# Editing a minibinder against a YbgC/FadM thioesterase

The target is a YbgC/FadM family acyl-CoA thioesterase from an Omnitrophica bacterium.

Target sequence: MAHRLRRKIYYHDTDAGGVVYYANYLKHFEEARTEFLADNGVDINMLMQKGIWFVVKGIEVNYRKPARYSDLIDISTGITKLKHVSIDFLQEARKGDELLVSARTVLVCVDSGFRACQIPEEVEECLRK

Starting binder, the first template: DFDAFLRAFLDAFDGEELSKLLKKNNGSIRIRLYHDFETGRAIAKIYDKDDNFLAKKEFKVKN

Co-folded model of the target and the binder:
């Protein structure tokens, strides 16, 4: 299942930090995951009200090529594995057909005690379409 | 809260430390982040494009 989100991204090779640029990709990917879930009928805010959260267990991010200032970036989001308690995502940021950044993220479903719990059946069904 | 996780990750690095690694590696690096959400502990490992280890930081994420 794949989803595309378009973002304007700034990169400054000479700025003192550089760190903001790299952190912004992680934030863009998180926003894209949230929109991916919403577009598939999974409302994270409603789940949180019911005491269910998705928390990051791990991220592997590969920064391959820098973007230029004001580049228009397409972010793709897809599920690579759906388990009873976790979701594996693959996300890619591209300028045209050029892959700039990729990320593999594992989200774990947790309850109010921050223990792994089963993803609600309704949510699994939404994500298997 | 992903914002809290991201802020803790950024705070764990001296701002110039990560910038130097990026410059030395022409902006091509791999970062592996692991989070123990039960203890709130996390670890970031940074590698170059050839998977050579460059740096490690351990940090806590606010619950």
């Amino acid at each position: 299942m794949a989803h595309r989100l378009r973002r304007k991204i700034y990169y400054h090779d000479t700025d003192a930090g550089g760190v903001v640029y790299y952190a912004n990709y992680l934030k863009h990917f998180e926003e894209a995951r949230t929109e991916f879930l919403a577009d598939n009928g999974v409302d994270i805010n409603m789940l949180m009200q019911k005491g269910i959260w998705f928390v990051v267990k791990g991220i592997e991010v590969n920064y391959r090529k820098p973007a230029r200032y004001s580049d228009l970036i397409d972010i793709s989001t897809g599920i690579t594995k759906l388990k009873h308690v976790s979701i594996d995502f693959l996300q890619e940021a591209r300028k045209g057909d050029e892959l700039l950044v990729s990320a593999r993220t594992v989200l774990v479903c947790v309850d109010s005690g921050f223990r792994a719990c089963q993803i609600p059946e309704e949510v699994e069904e939404c994500l298997r379409k | 809260d992903f914002d809290a996780f991201l802020r803790a990750f950024l705070d764990a690095f001296d701002g110039e430390e990560l910038s130097k690694l990026l410059k030395k590696n022409n902006g091509s690096i791999r970062i592996r982040l692991y989070h123990d959400f039960e203890t709130g502990r996390a670890i970031a490992k940074i590698y170059d494009k050839d998977d050579n280890f460059l740096a490690k930081k351990e940090f806590k994420v606010k619950n």

All structures and effects on binding here are computed predictions, with no experimental measurement behind them.

## Strand 1 and its flanking loops

Binder edit F37->N is predicted to destabilize the complex, so the template stays. F37, in the loop after strand 1, rests against target V55, K57, V108, V110 and F114. Asparagine only grazes target G113 and F114, and the binder shifts. A small polar amide is probably a poor cover for this mostly hydrophobic patch.

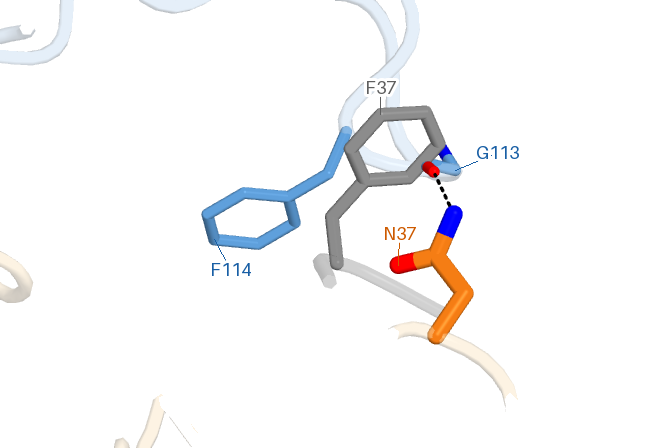
Binder F37->N near target G113 and F114, with the old binder overlaid on the new pose, the old side chain gray, the new one orange and target residues blue. Only one of the repeated predictions is pictured each time, with dashes for its possible hydrogen bonds; only those that persist from model to model count as bonds in the text.

S28->L, in the binder loop before strand 1, is predicted to stabilize the complex, and this variant becomes the template. Serine hardly reaches target Y63 and R64, whereas leucine lies against target R64, K65 and P66. The gain plausibly comes from covering the proline ring and the hydrocarbon stems of the basic side chains.

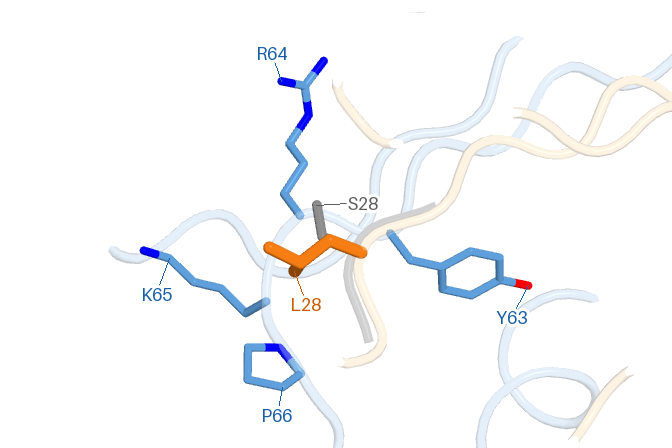
Binder S28->L with target Y63, R64, K65 and P66.

R30->T in binder strand 1 leaves predicted stability about the same, and the template keeps arginine. R30 packs against target E60 and N62 and hydrogen bonds to N62. Threonine gives up the packing but hydrogen bonds to both target N62 and R64, apparently an even trade.

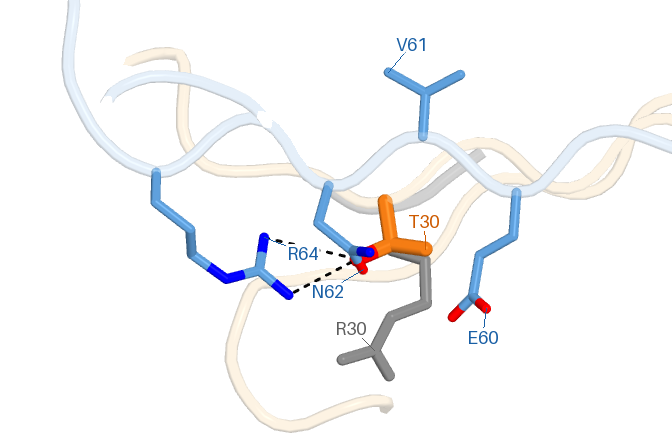
Binder R30->T with target E60, V61, N62 and R64.

## The helices

Predicted stability hardly changes with S19->K in binder helix 2, and the edit is not kept. A hydrogen bond from serine to the backbone of target A16 gives way to lysine packing along target A16 and G17. One modest contact seems to substitute for another.

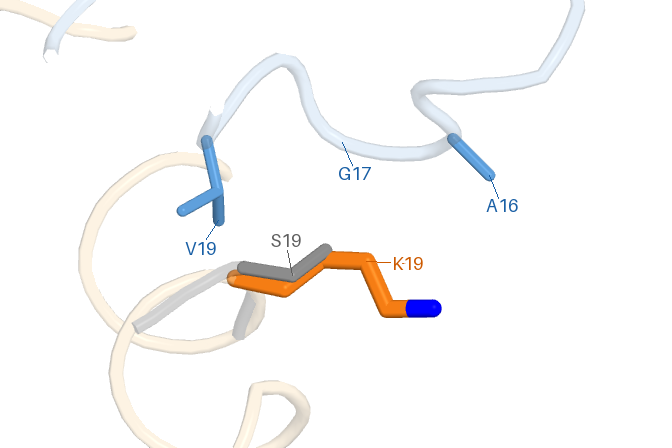
Binder S19->K beside target A16, G17 and V19.

L10->P in binder helix 1 is predicted to destabilize the complex severely and is dropped. Both residues touch target A23, but binder L18 and L22 now lose target V19, and binder F2 loses target I59. Proline lacks the amide hydrogen used in helical hydrogen bonds, so it likely distorts the helix and the packing around it.

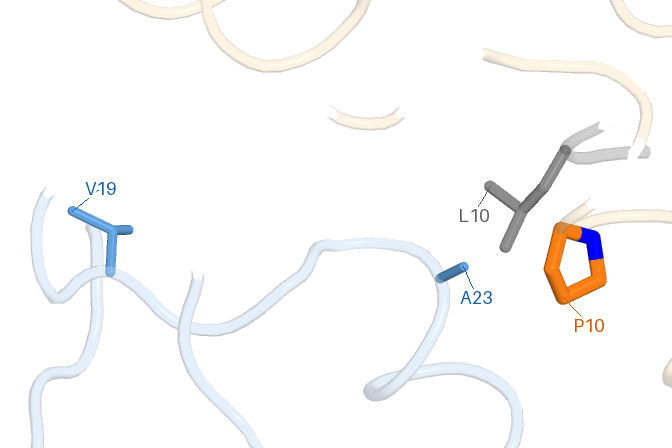
Binder L10->P with target V19 and A23.

## The paired strands and their surroundings

The variant with I31->T in binder strand 1 is predicted to destabilize the complex and is set aside. Backbone pairing with target V61 survives, but the side chain leaves target V61 and Y63 for Y22. Threonine, though also β-branched, is smaller and more polar, and probably fills this nonpolar site less well.

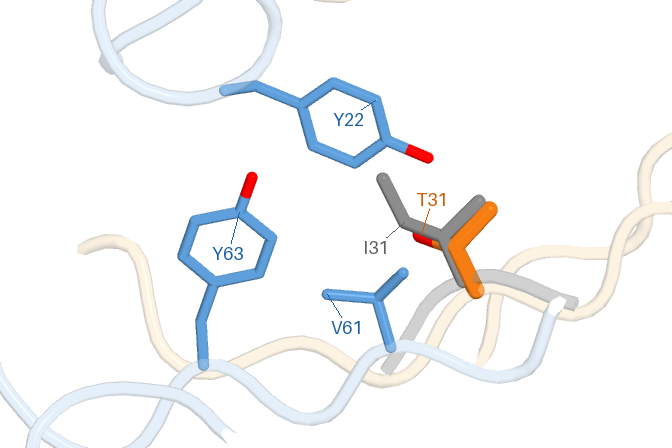
Binder I31->T among target Y22, V61 and Y63.

A large destabilization is predicted for L33->P, further along the binder strand, and the template stands. L33 pairs with the backbone of target I59 and packs against that residue. Proline instead touches target V56 and K57, with the binder docked differently. Its inability to donate a backbone hydrogen bond likely disrupts the strand pairing.

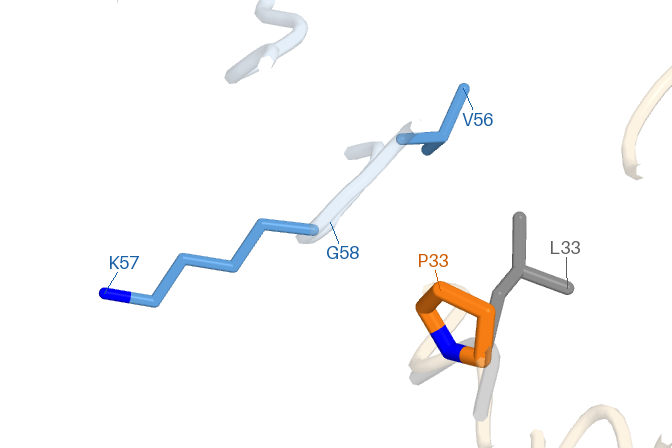
Binder L33->P with target V56, K57 and G58, the old binder overlaid on the new pose.

D3->F in binder helix 1 is predicted to destabilize the complex and is not kept. Aspartate only brushes target K27, while phenylalanine packs against it, so the contacts do not explain the result. Losing a negative charge near that lysine, or at the start of the helix, may play a part.

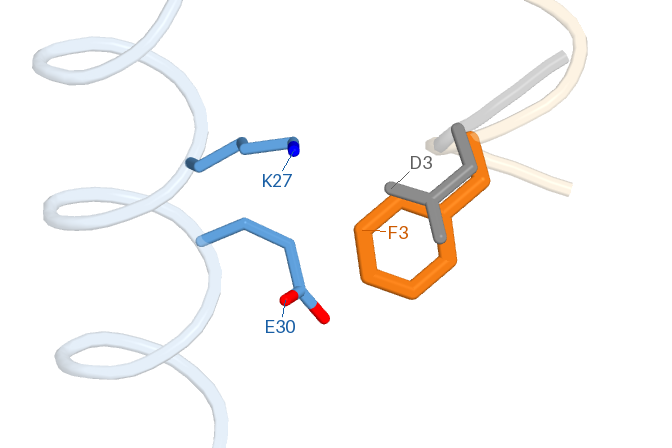
Binder D3->F near target K27 and E30.

With binder edit R30->Q, predicted stability is essentially unchanged, and the template stays. Glutamine keeps the packing against target N62, but not the hydrogen bond or the contact with target E60. Binder R32 also loses its salt bridge to E60, suggesting that these polar contacts are not decisive.

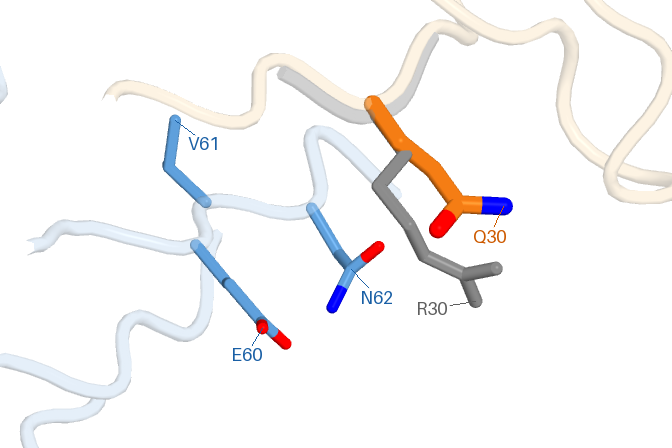
Binder R30->Q with target E60, V61 and N62.

L33->S in the binder strand is predicted to destabilize the complex greatly and is discarded. Serine keeps the backbone pairing with target I59 and adds a hydrogen bond to that backbone, but leucine's packing is gone, as is that of binder I31 against target V61. Pairing alone thus appears insufficient, and lost hydrophobic bulk may also contribute to the proline result.

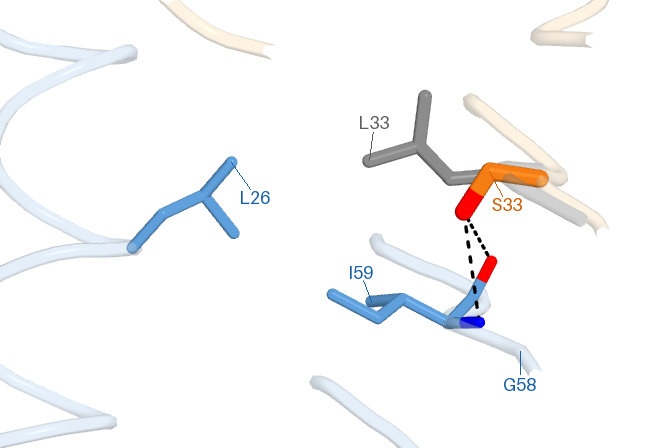
Binder L33->S with target L26, G58 and I59.

## The loops, helix 2 and the ends of strand 1

Binder edit F37->K is predicted to destabilize the complex strongly, so the template keeps phenylalanine. The ring's contacts with the patch around target V55 and F114 vanish, lysine sits near the like charge of target R115, and the binder adopts another pose. Repulsion on top of lost burial may explain why lysine fares worse than asparagine.

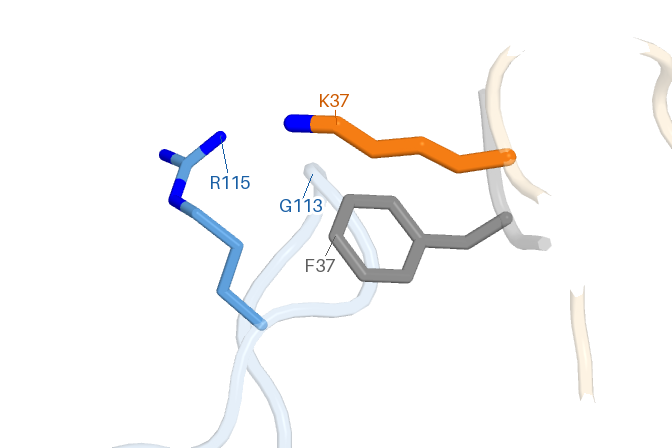
Binder F37->K with target G113 and R115, the old binder overlaid on the new pose.

Together, binder edits L18->I, G27->L and H35->R are predicted to destabilize the complex, and none is kept. In helix 2, residue 18 moves from target V19 to Y22. Loop residue 27 trades a backbone hydrogen bond to target Y22 for packing against target P66. In the strand, R35 stays paired with target K57 and reaches target F114, but loses histidine's hydrogen bond to the backbone of target V56. This variant cannot show which edit is responsible.

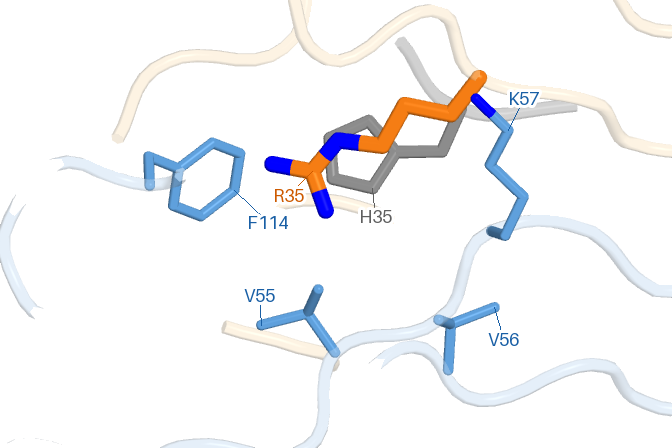
Binder H35->R with target V55, V56, K57 and F114.

The binder combination R30->T, F37->P and E38->Q is predicted to stabilize the complex and becomes the template. T30 again hydrogen bonds to target N62 and R64. P37 retains only target V55 among phenylalanine's partners, while loop residue 38 goes from skimming target F114 to skimming G113, F114 and R115.

The contacts do not readily explain the gain. Proline, nonpolar unlike asparagine or lysine, may stiffen the loop while covering part of the patch. R30->T was neutral alone and neither loop edit is isolated, so the credit belongs to the set.

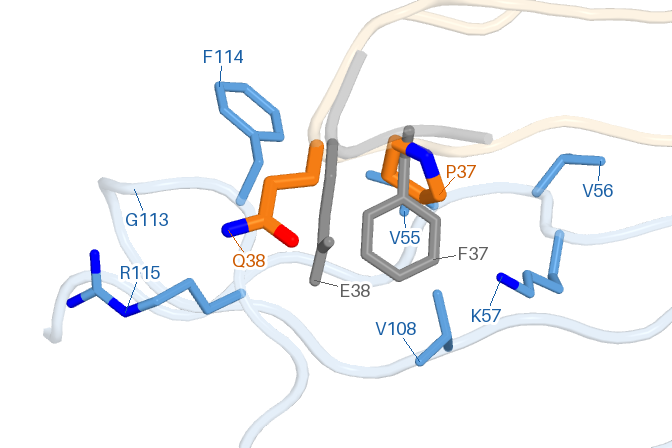
Binder F37->P and E38->Q with target V55, K57, V108, G113, F114 and R115.

Destabilization is predicted when binder edits G27->L, L28->E and H35->R are combined, so the template holds. L27 again exchanges the bond to target Y22 for contact with target P66. E28 lies against target R64 as leucine did, and R35 keeps the hydrogen bonds to target V56 and K57 but stops packing against K57. The individual effects cannot be separated.

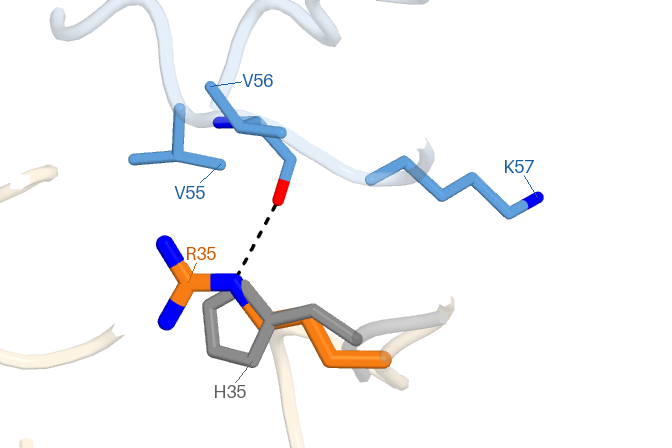
Binder H35->R beside target V55, V56 and K57.

K23->R in binder helix 2 makes no appreciable difference to predicted stability and is not adopted. Lysine only just reaches target G17, and arginine has no persistent target contact. A swap that preserves charge at the rim probably has little to act on.

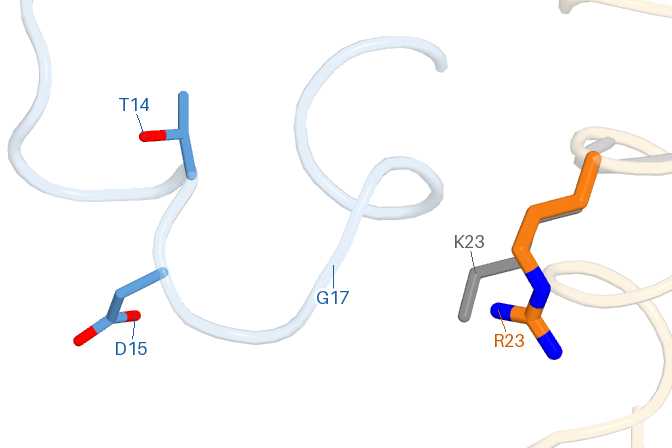
Binder K23->R near target T14, D15 and G17.

On its own, binder edit G27->L is predicted to destabilize the complex, and glycine stays. Leucine gains target P66 but loses the backbone hydrogen bond to target Y22, while binder F2 and L22 lose target I59 and V19, respectively. Glycine may permit a loop shape that leucine strains. This edit could account for some or all of the loss in the earlier combinations containing it.

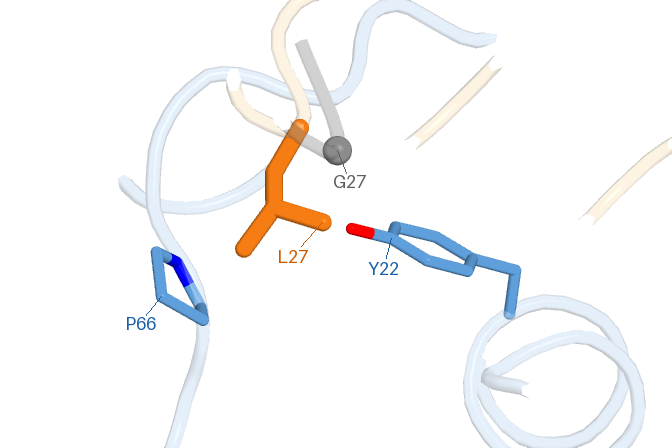
Binder G27->L with target Y22 and P66.

The binder variant carrying K23->R, G27->L and H35->R is predicted to destabilize the complex and is set aside. Residue 23 still only brushes target G17. R35 keeps its backbone pairing with target K57 but loses the packing there and the bond to target V56. L27 touches target P66 and this time retains the bond to target Y22, so losing that bond cannot explain every result with G27->L.

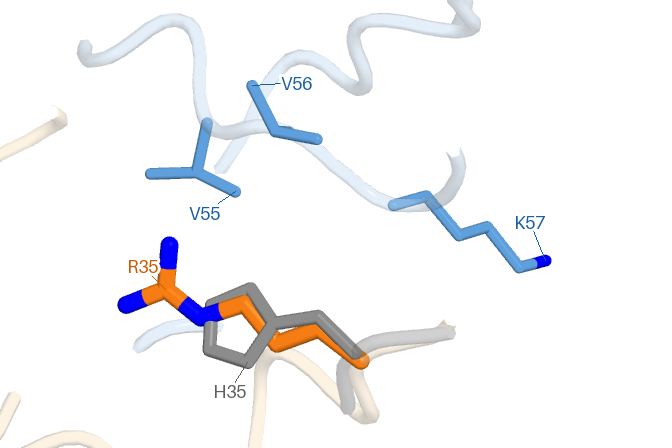
Binder H35->R with target V55, V56 and K57.

## The whole interface

The best design carries S28->L, R30->T, F37->P and E38->Q. Together these are predicted to stabilize the complex relative to the start, and the interface is modelled with confidence.

Final binder: DFDAFLRAFLDAFDGEELSKLLKKNNGLITIRLYHDPQTGRAIAKIYDKDDNFLAKKEFKVKN

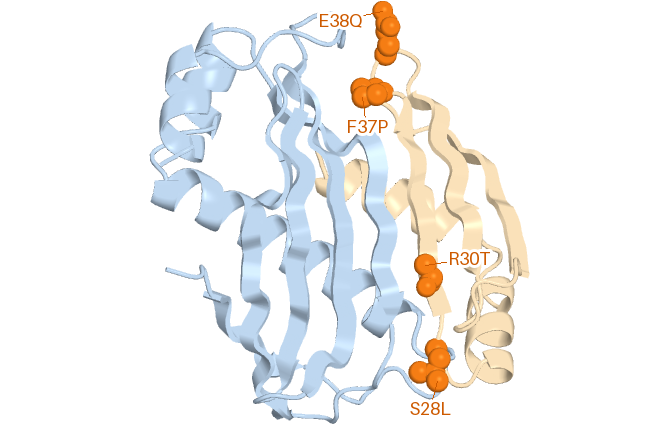
The final complex, with the target pale blue, the binder pale orange and side chains that differ from the start as orange spheres.

The predictions favor a binder strand whose residues 29, 31, 33 and 35 pair with the backbone of target Y63, V61, I59 and K57, supported by hydrophobic side chains at binder I31 and L33. Alongside it, intact binder helices present F2, L6, L10, L18 and L22 to the surface around target V19, Y22, A23 and L26.

In the binder loops, the models favor glycine at 27, leucine at 28 against target R64, and a nonpolar residue at 37 against target V55: phenylalanine, or proline accompanied by T30 and Q38. Binder positions 19, 23 and 30 tolerate the polar alternatives tried. Arginine at binder 35 is never tested without G27->L, so its own effect remains open.

On the binder, the predictions disfavor proline within the helix at 10 or the strand at 33, small polar residues at 31 or 33, phenylalanine at 3, leucine at 27, and asparagine or especially lysine at 37.